# Side-chain preferences of a minibinder against an LPP20-like protein

An arginine projecting from a helix, with other arginines around it and a leucine and an isoleucine alongside, is the most distinctive residue of the site examined here. The target was the lipoprotein LPP20-like domain-containing protein from Rhodobacterales, and the binder was a helical minibinder of 81 residues.

Target sequence: MIKTCAAFTIALALGACNMNAHAPYNAAGISPAAKEVLEIETALRGTDAAVIQQTVPPIIGTGYATISAQPAHNINQKRLMAIRVARLDAMRDLTEQVHGLRLSAQTTVVDAVLQNDTTRASVDGTIRGARTVRINPVGRDTYEVVLELDRDMIARIMMAVR

Starting binder sequence: SEEDEKMAALFREAIKLLKKFLKENASPDQQKSANIVFSFVESMLDEGGVNEDIFEFFQEVLYVVIDPRAAAILEKTLAGL

A model of the two together, with the target as the first chain:
């Protein structure tokens, strides 16, 4: 039973990891019309699409969790839980920063997300794709997890909220 | 048990292959982070703890290395479970 479930679980886990690799990231996220507009703006202003990708810095989310505070029976399970809780805390930090990105003088990403469920799902899905850049012990009882949304992912969010 | 020993051997092989992949394809920081997680799996295996939590540790490594080749290595190596 457990071994059969383990094989099935691996397939499901790898299916979730396919999200990280399978996203036809730039091709699926850019419509033909949006691509044409970006090319025209680049010609008139010289670098509109490249400027968006180059001038938007990556967003770093940092999270922490205490190993001893985790409700588990053995130290290795506590360590796993701490890493996962720290990642969730880092995702919360990323989400706060992403939601605060300005779209205009009067609006931010959170305004777009609140108005449209498809936009919210797209933004949330992109944040879940954030790369883990570091898992780091802090002292003897804490893990730090650092996540990064790179410029391509931020550009995808900015396109989705328009 | 015999099944547990077989599973442990497959998990150790997965670690070996992923370490080799990461050495050639990952940054020093990614390797360091993945090796921390591998050390937890090795500790569990040394204590005779073969259970489903080990798959979750490998999932944490895949979050560090977002590369379909790493996921393919894991899937192929553990297909015998």

All structures and binding effects were computed rather than measured, and would have to be confirmed by experiment.

In the starting model, binder helix 3 faced that arginine, R84, and its target neighbours L80, I83 and R87. Binder helix 2 ran from the target strand around I135 to target N76. Each candidate was compared with the reference, meaning the best design up to that point, initially the starting sequence.

## The arginine-rich helix and its margins

The first candidate combined E to K at position 56 with Y to R at position 63, both in helix 3, and gave a predicted loss of affinity. Binder E56 had formed a salt bridge with target R84, while Y63 had rested against target R87 and shared a backbone hydrogen bond with T132. The candidate could not be placed reliably. Positive charges facing arginines plausibly caused repulsion, although the effects of the two substitutions were not separated.

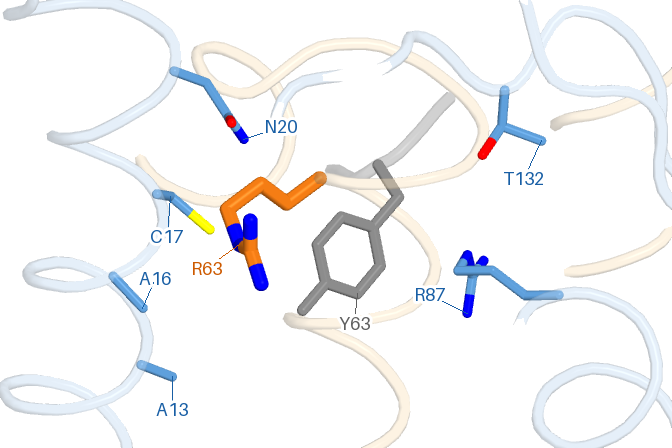
Y to R at position 63, overlaid on the reference pose near target R87 and T132, with the old side chain in gray, the new one in orange and target residues in blue. Dashes in these pictures mark polar contacts in a single prediction; the discussion ignores those that don't recur across predictions.

Substituting E to S at position 47, in helix 2, was expected to reduce affinity. The glutamate had only grazed target N76, and the binding mode with serine was uncertain, so the contacts did not account for the loss.

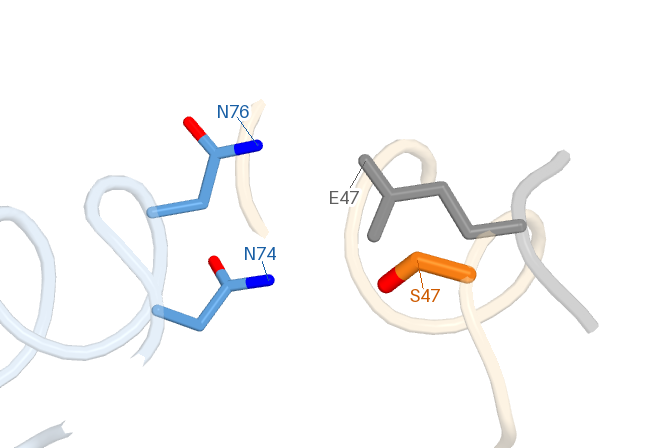
E to S at position 47, beside target N74 and N76.

E to Y at position 60, in helix 3, produced a large predicted loss. The glutamate had lain against target L80 and I83 while forming salt bridges with R84 and R87, a fitting role for a side chain with a hydrocarbon stem and a charged tip. No dependable pose emerged for tyrosine, but a neutral ring could not have supplied the same charge pairing.

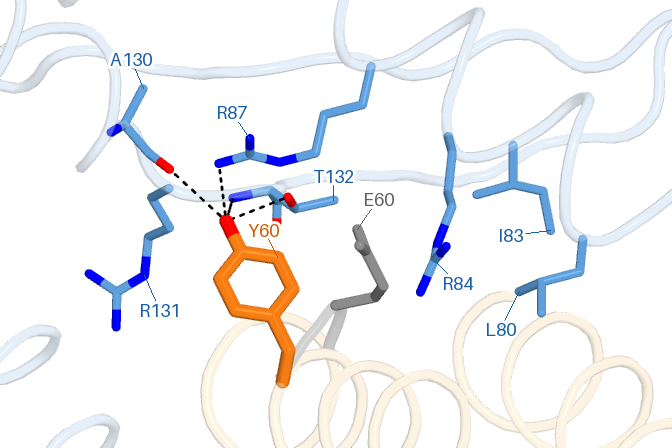
E to Y at position 60, among target residues including L80, I83, R84 and R87.

A candidate with E to W at position 60 was predicted to be strongly deleterious. Its placement was unresolved. Tryptophan offered ample nonpolar surface for target L80 and I83, yet this apparently could not make up for removing the carboxylate that had engaged the arginines.

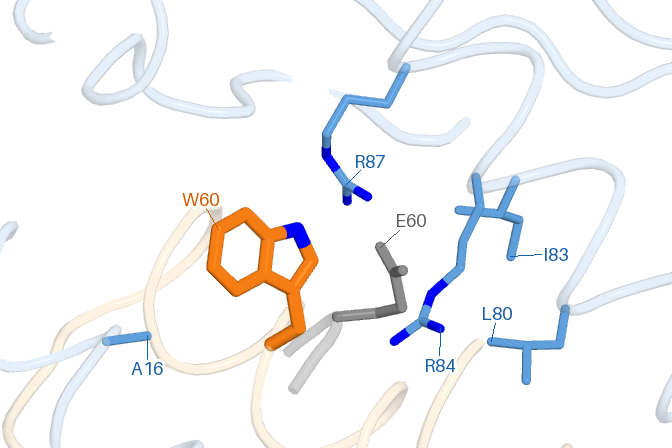
E to W at position 60, overlaid on the reference pose with target L80, I83, R84 and R87.

Pairing D to E at position 29, in helix 2, with E to Y at position 60 was expected to reduce affinity sharply. Binder D29 had made only glancing contact with target V133, and the new complex was too uncertain to interpret. The result resembled that of tyrosine alone, suggesting that the removal of E60 dominated.

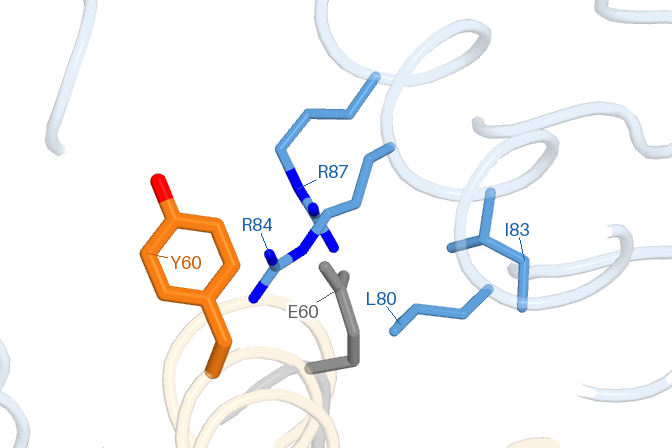
E to Y at position 60 in this double substitution, superimposed on the reference pose with target L80, I83, R84 and R87.

S to V at position 43, in helix 2, together with E to Y at position 60, brought a large predicted loss. Binder S43 had scarcely reached target N76, and neither new side chain could be located with confidence. Since tyrosine alone had caused a comparable loss, little could be inferred about the valine.

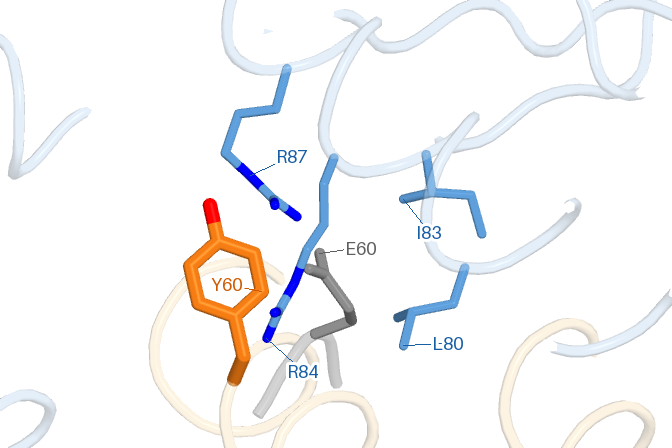
E to Y at position 60 in the candidate also carrying V43, overlaid on the reference pose with target L80, I83, R84 and R87.

E to W at position 56 was predicted to be deleterious. The glutamate had contacted target L80 and paired with R84, whereas the tryptophan candidate had no well-defined pose. Like the earlier lysine, tryptophan removed a negative charge opposite R84, which offered a common explanation for both losses.

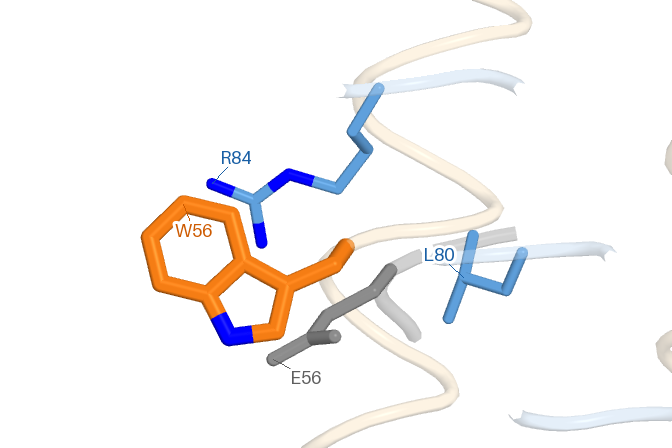
E to W at position 56, with target L80 and R84.

With E to I at position 60, predicted affinity fell steeply. Isoleucine might have suited target L80 and I83, but it could not replace the salt bridges to R84 and R87, and no reliable complex was obtained. That an aliphatic residue fared as poorly as the aromatics pointed to lost charge more than to ring bulk.

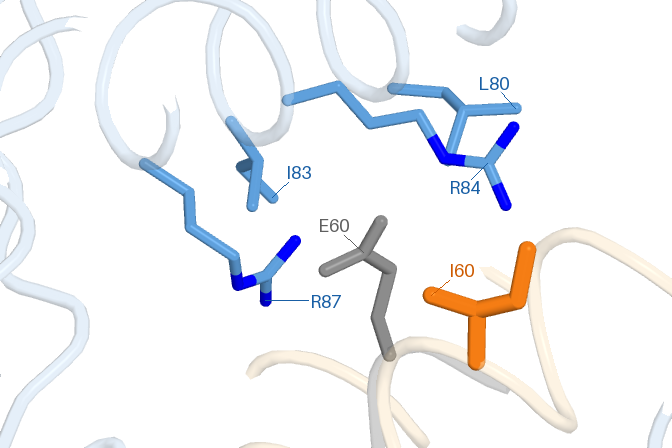
E to I at position 60, laid onto the reference pose beside target L80, I83, R84 and R87.

The substitution of M to S at position 44, in helix 2, led to a predicted loss. Methionine had leaned on target N76, and the much shorter serine probably could not span the gap, although its placement was uncertain. The starting design therefore remained the reference.

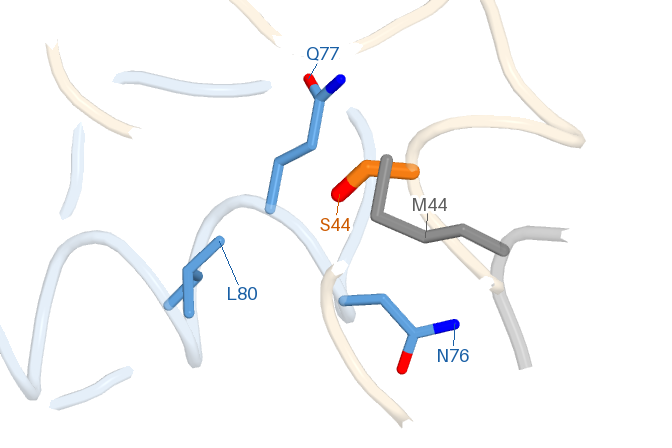
M to S at position 44, near target N76, Q77 and L80.

## The strand and the adjoining nonpolar surface

D to E at position 29 and F to I at position 40, both in helix 2, together gave a large predicted gain. Where D29 had merely brushed target V133, the longer E29 reached R134 and formed a salt bridge. Binder F40 had contacted target R79, I83 and Y143, whereas the smaller I40 settled against N76 and R79.

The binder also shifted, bringing its I36 against target Y143 and allowing its E47 to hydrogen bond with N76, while binder F55 and E56 lost contact with target A6 and L80, respectively. Both the new charge pair and a better fit may have contributed. Neither substitution was tested alone, and E29 had previously appeared only alongside Y60. This candidate became the reference, carrying both substitutions forward.

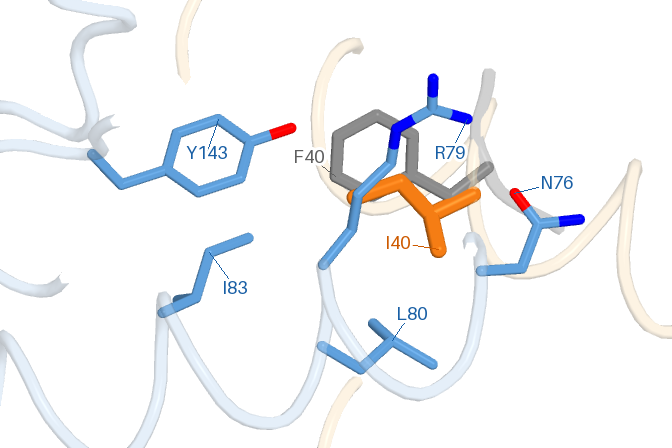
F to I at position 40, with target N76, R79, L80, I83 and Y143.

I to N at position 66, in the loop after helix 3, was expected to enhance affinity and was retained in the reference. Both side chains lay against target R131, so the contacts did not explain the gain. A polar amide may simply have been better suited than a hydrocarbon to the surroundings of an arginine.

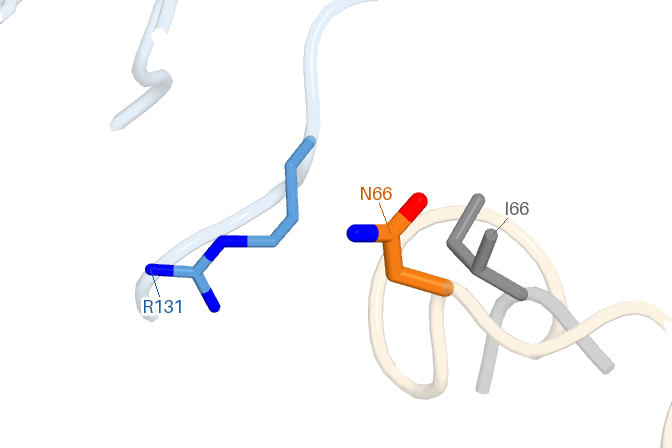
I to N at position 66, beside target R131.

F to G at position 57, in helix 3, was predicted to be beneficial. The phenylalanine had pressed against target L80, which glycine hardly reached. Elsewhere, binder M44 gained contact with target Q77, and E60 recovered the salt bridge to R84 seen in the starting model. Glycine usually destabilizes helices, but removing the ring may have let neighbouring residues approach the target more favorably. G57 joined E29, I40 and N66 in the reference.

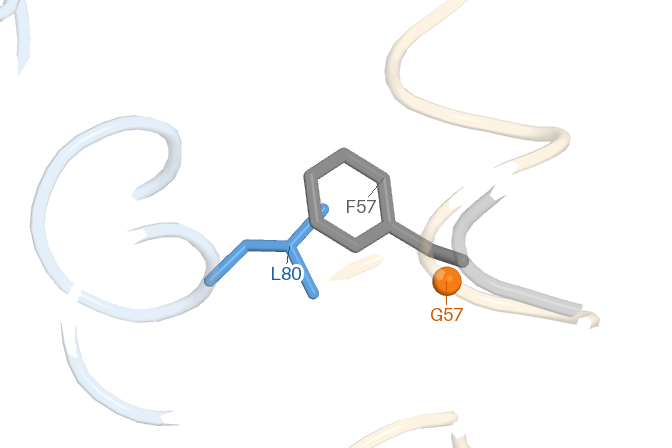
F to G at position 57 near target L80, with the previous binder superimposed on the new pose.

A candidate carrying I to T at position 36, in helix 2, was predicted to be neutral and was not adopted. Isoleucine had touched target I135, P137 and Y143, while threonine kept only Y143. The broader nonpolar contact thus seemed dispensable, at least when another β-branched residue occupied the position.

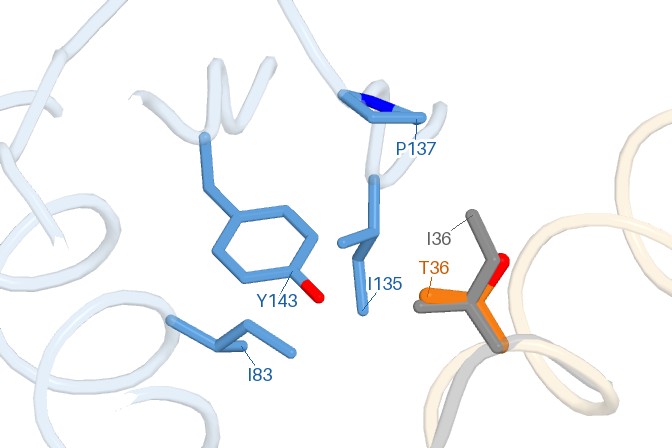
I to T at position 36, with target I83, I135, P137 and Y143.

## The centre and periphery of the interface

E to V at position 60 was expected to reduce affinity. In the reference, E60 lay against target I83 and paired with R84, whereas valine made only marginal contact with L80, I83, R84 and I135. The binder moved, separating its I36 from target P137 and breaking the backbone hydrogen bond between its Y63 and target T132. As with the other replacements here, removal of the acidic group was the likely cause, and E60 was kept.

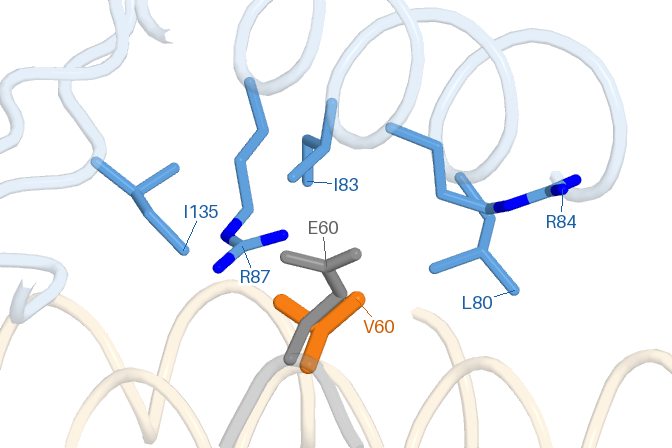
E to V at position 60, among target L80, I83, R84, R87 and I135.

Changing E to N at position 75, in helix 4, left predicted affinity essentially unchanged. The glutamate had no persistent partner, and asparagine only skimmed target A11. A shift in pose brought binder M7 against target M1, but these peripheral contacts appeared to add little, and the reference stood.

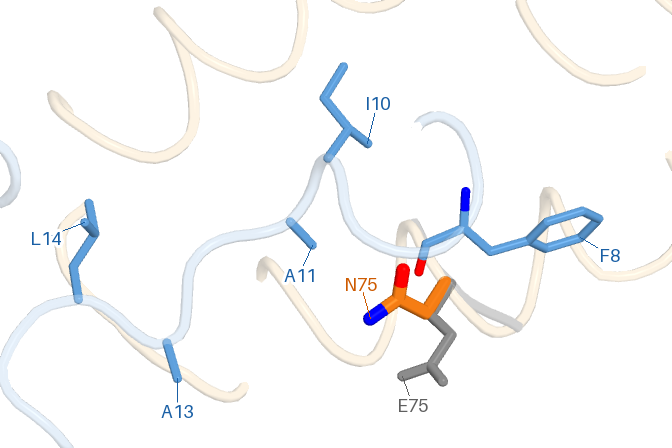
E to N at position 75, near target F8, I10, A11, A13 and L14.

## The strand around T132 and I135

V to N at position 64, in helix 3, resulted in a predicted loss. Asparagine preserved the valine's contacts with target T132 and I135, but the binder was repositioned. Its D53 gained contact with target Q77 and its E60 paired with R87, while I36 drew away from target I135 and E56 no longer rested on R84. The backbone-to-backbone bond between binder Y63 and target T132 gave way to a different hydrogen bond between them. Placing a polar amide against the nonpolar I135 may have prompted this rearrangement.

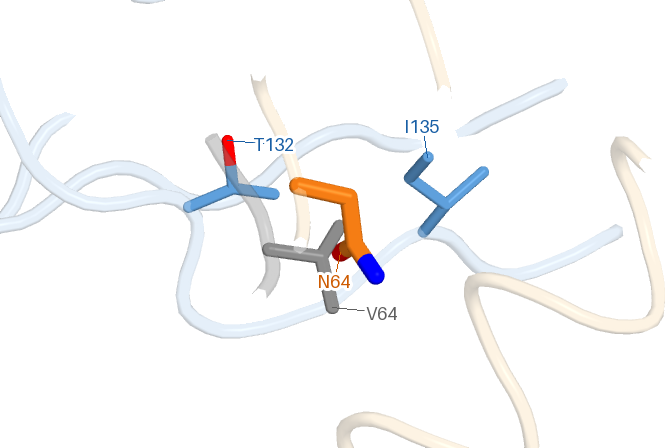
V to N at position 64, with target T132 and I135.

E to W at position 29 combined with S to E at position 33, both in helix 2, was predicted to be strongly deleterious. Tryptophan gave up the salt bridge to target R134 and found no stable partner. E33 took over that bridge and kept the serine's hydrogen bond to the I135 backbone, though it no longer nestled against that residue. Binder I36 also lost target P137 and Y143, and M44 lost Q77. Pairing with R134 was apparently insufficient when the surrounding fit loosened, although neither substitution could be blamed individually.

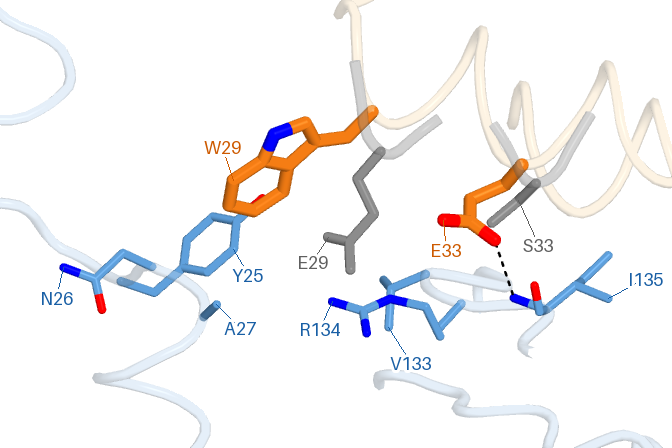
S to E at position 33 and E to W at position 29, with target residues including V133, R134 and I135.

For V to I at position 64, the predicted effect was neutral. Isoleucine maintained the contacts with target T132 and I135, while a shift in pose separated binder I36 from I135. Set beside the asparagine result, this suggested that the position tolerated extra bulk better than added polarity. The reference kept its valine.

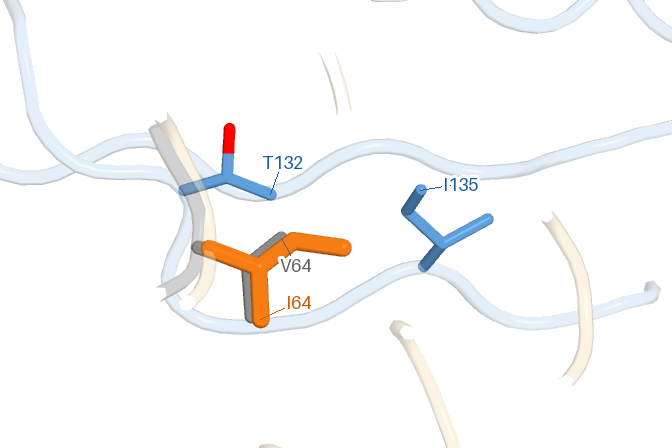
V to I at position 64, with target T132 and I135.

## The interface as a whole

The best design overall carried D to E at position 29, F to I at position 40, F to G at position 57 and I to N at position 66. It showed a large predicted gain over the start, and its interface was modelled with confidence.

Final binder sequence: SEEDEKMAALFREAIKLLKKFLKENASPEQQKSANIVFSIVESMLDEGGVNEDIFEGFQEVLYVVNDPRAAAILEKTLAGL

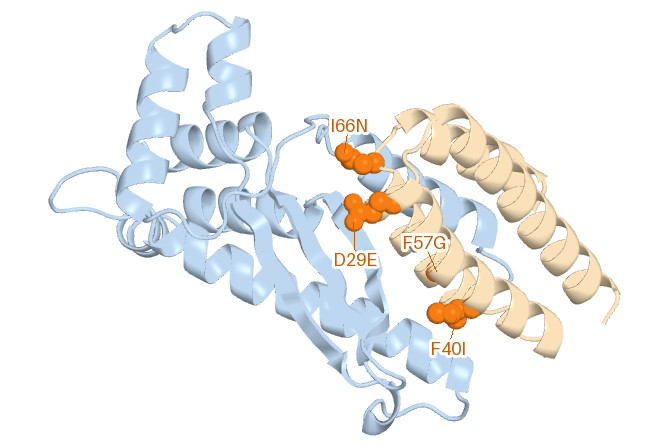
The complete final complex, with the target in pale blue, the binder in pale orange and the side chains that differ from the start as orange spheres.

The predictions favored, above all, acidic side chains opposite the target's arginines: binder E60 and E56 facing R84, and E29 reaching R134. Position 60 gave the clearest evidence, since every aromatic or aliphatic replacement tried there brought a predicted loss. Along the target strand, the favored design used S33 to hydrogen bond with the I135 backbone, Y63 to pair backbones with T132, a nonpolar valine at position 64, where isoleucine served about equally, and a polar N66 beside R131. Position 36 accepted either isoleucine or threonine against target Y143.

Against the target helix around N76 and L80, the models preferred a long M44 and hydrogen bonding from E47, with D53 bonding to Q77. They also favored glycine over phenylalanine at position 57 and, in combination with E29, isoleucine over phenylalanine at position 40. They argued against removing the charges at positions 56 and 60, shortening position 44 or 47 to serine, placing asparagine at position 64, and introducing K56 with R63 or W29 with E33.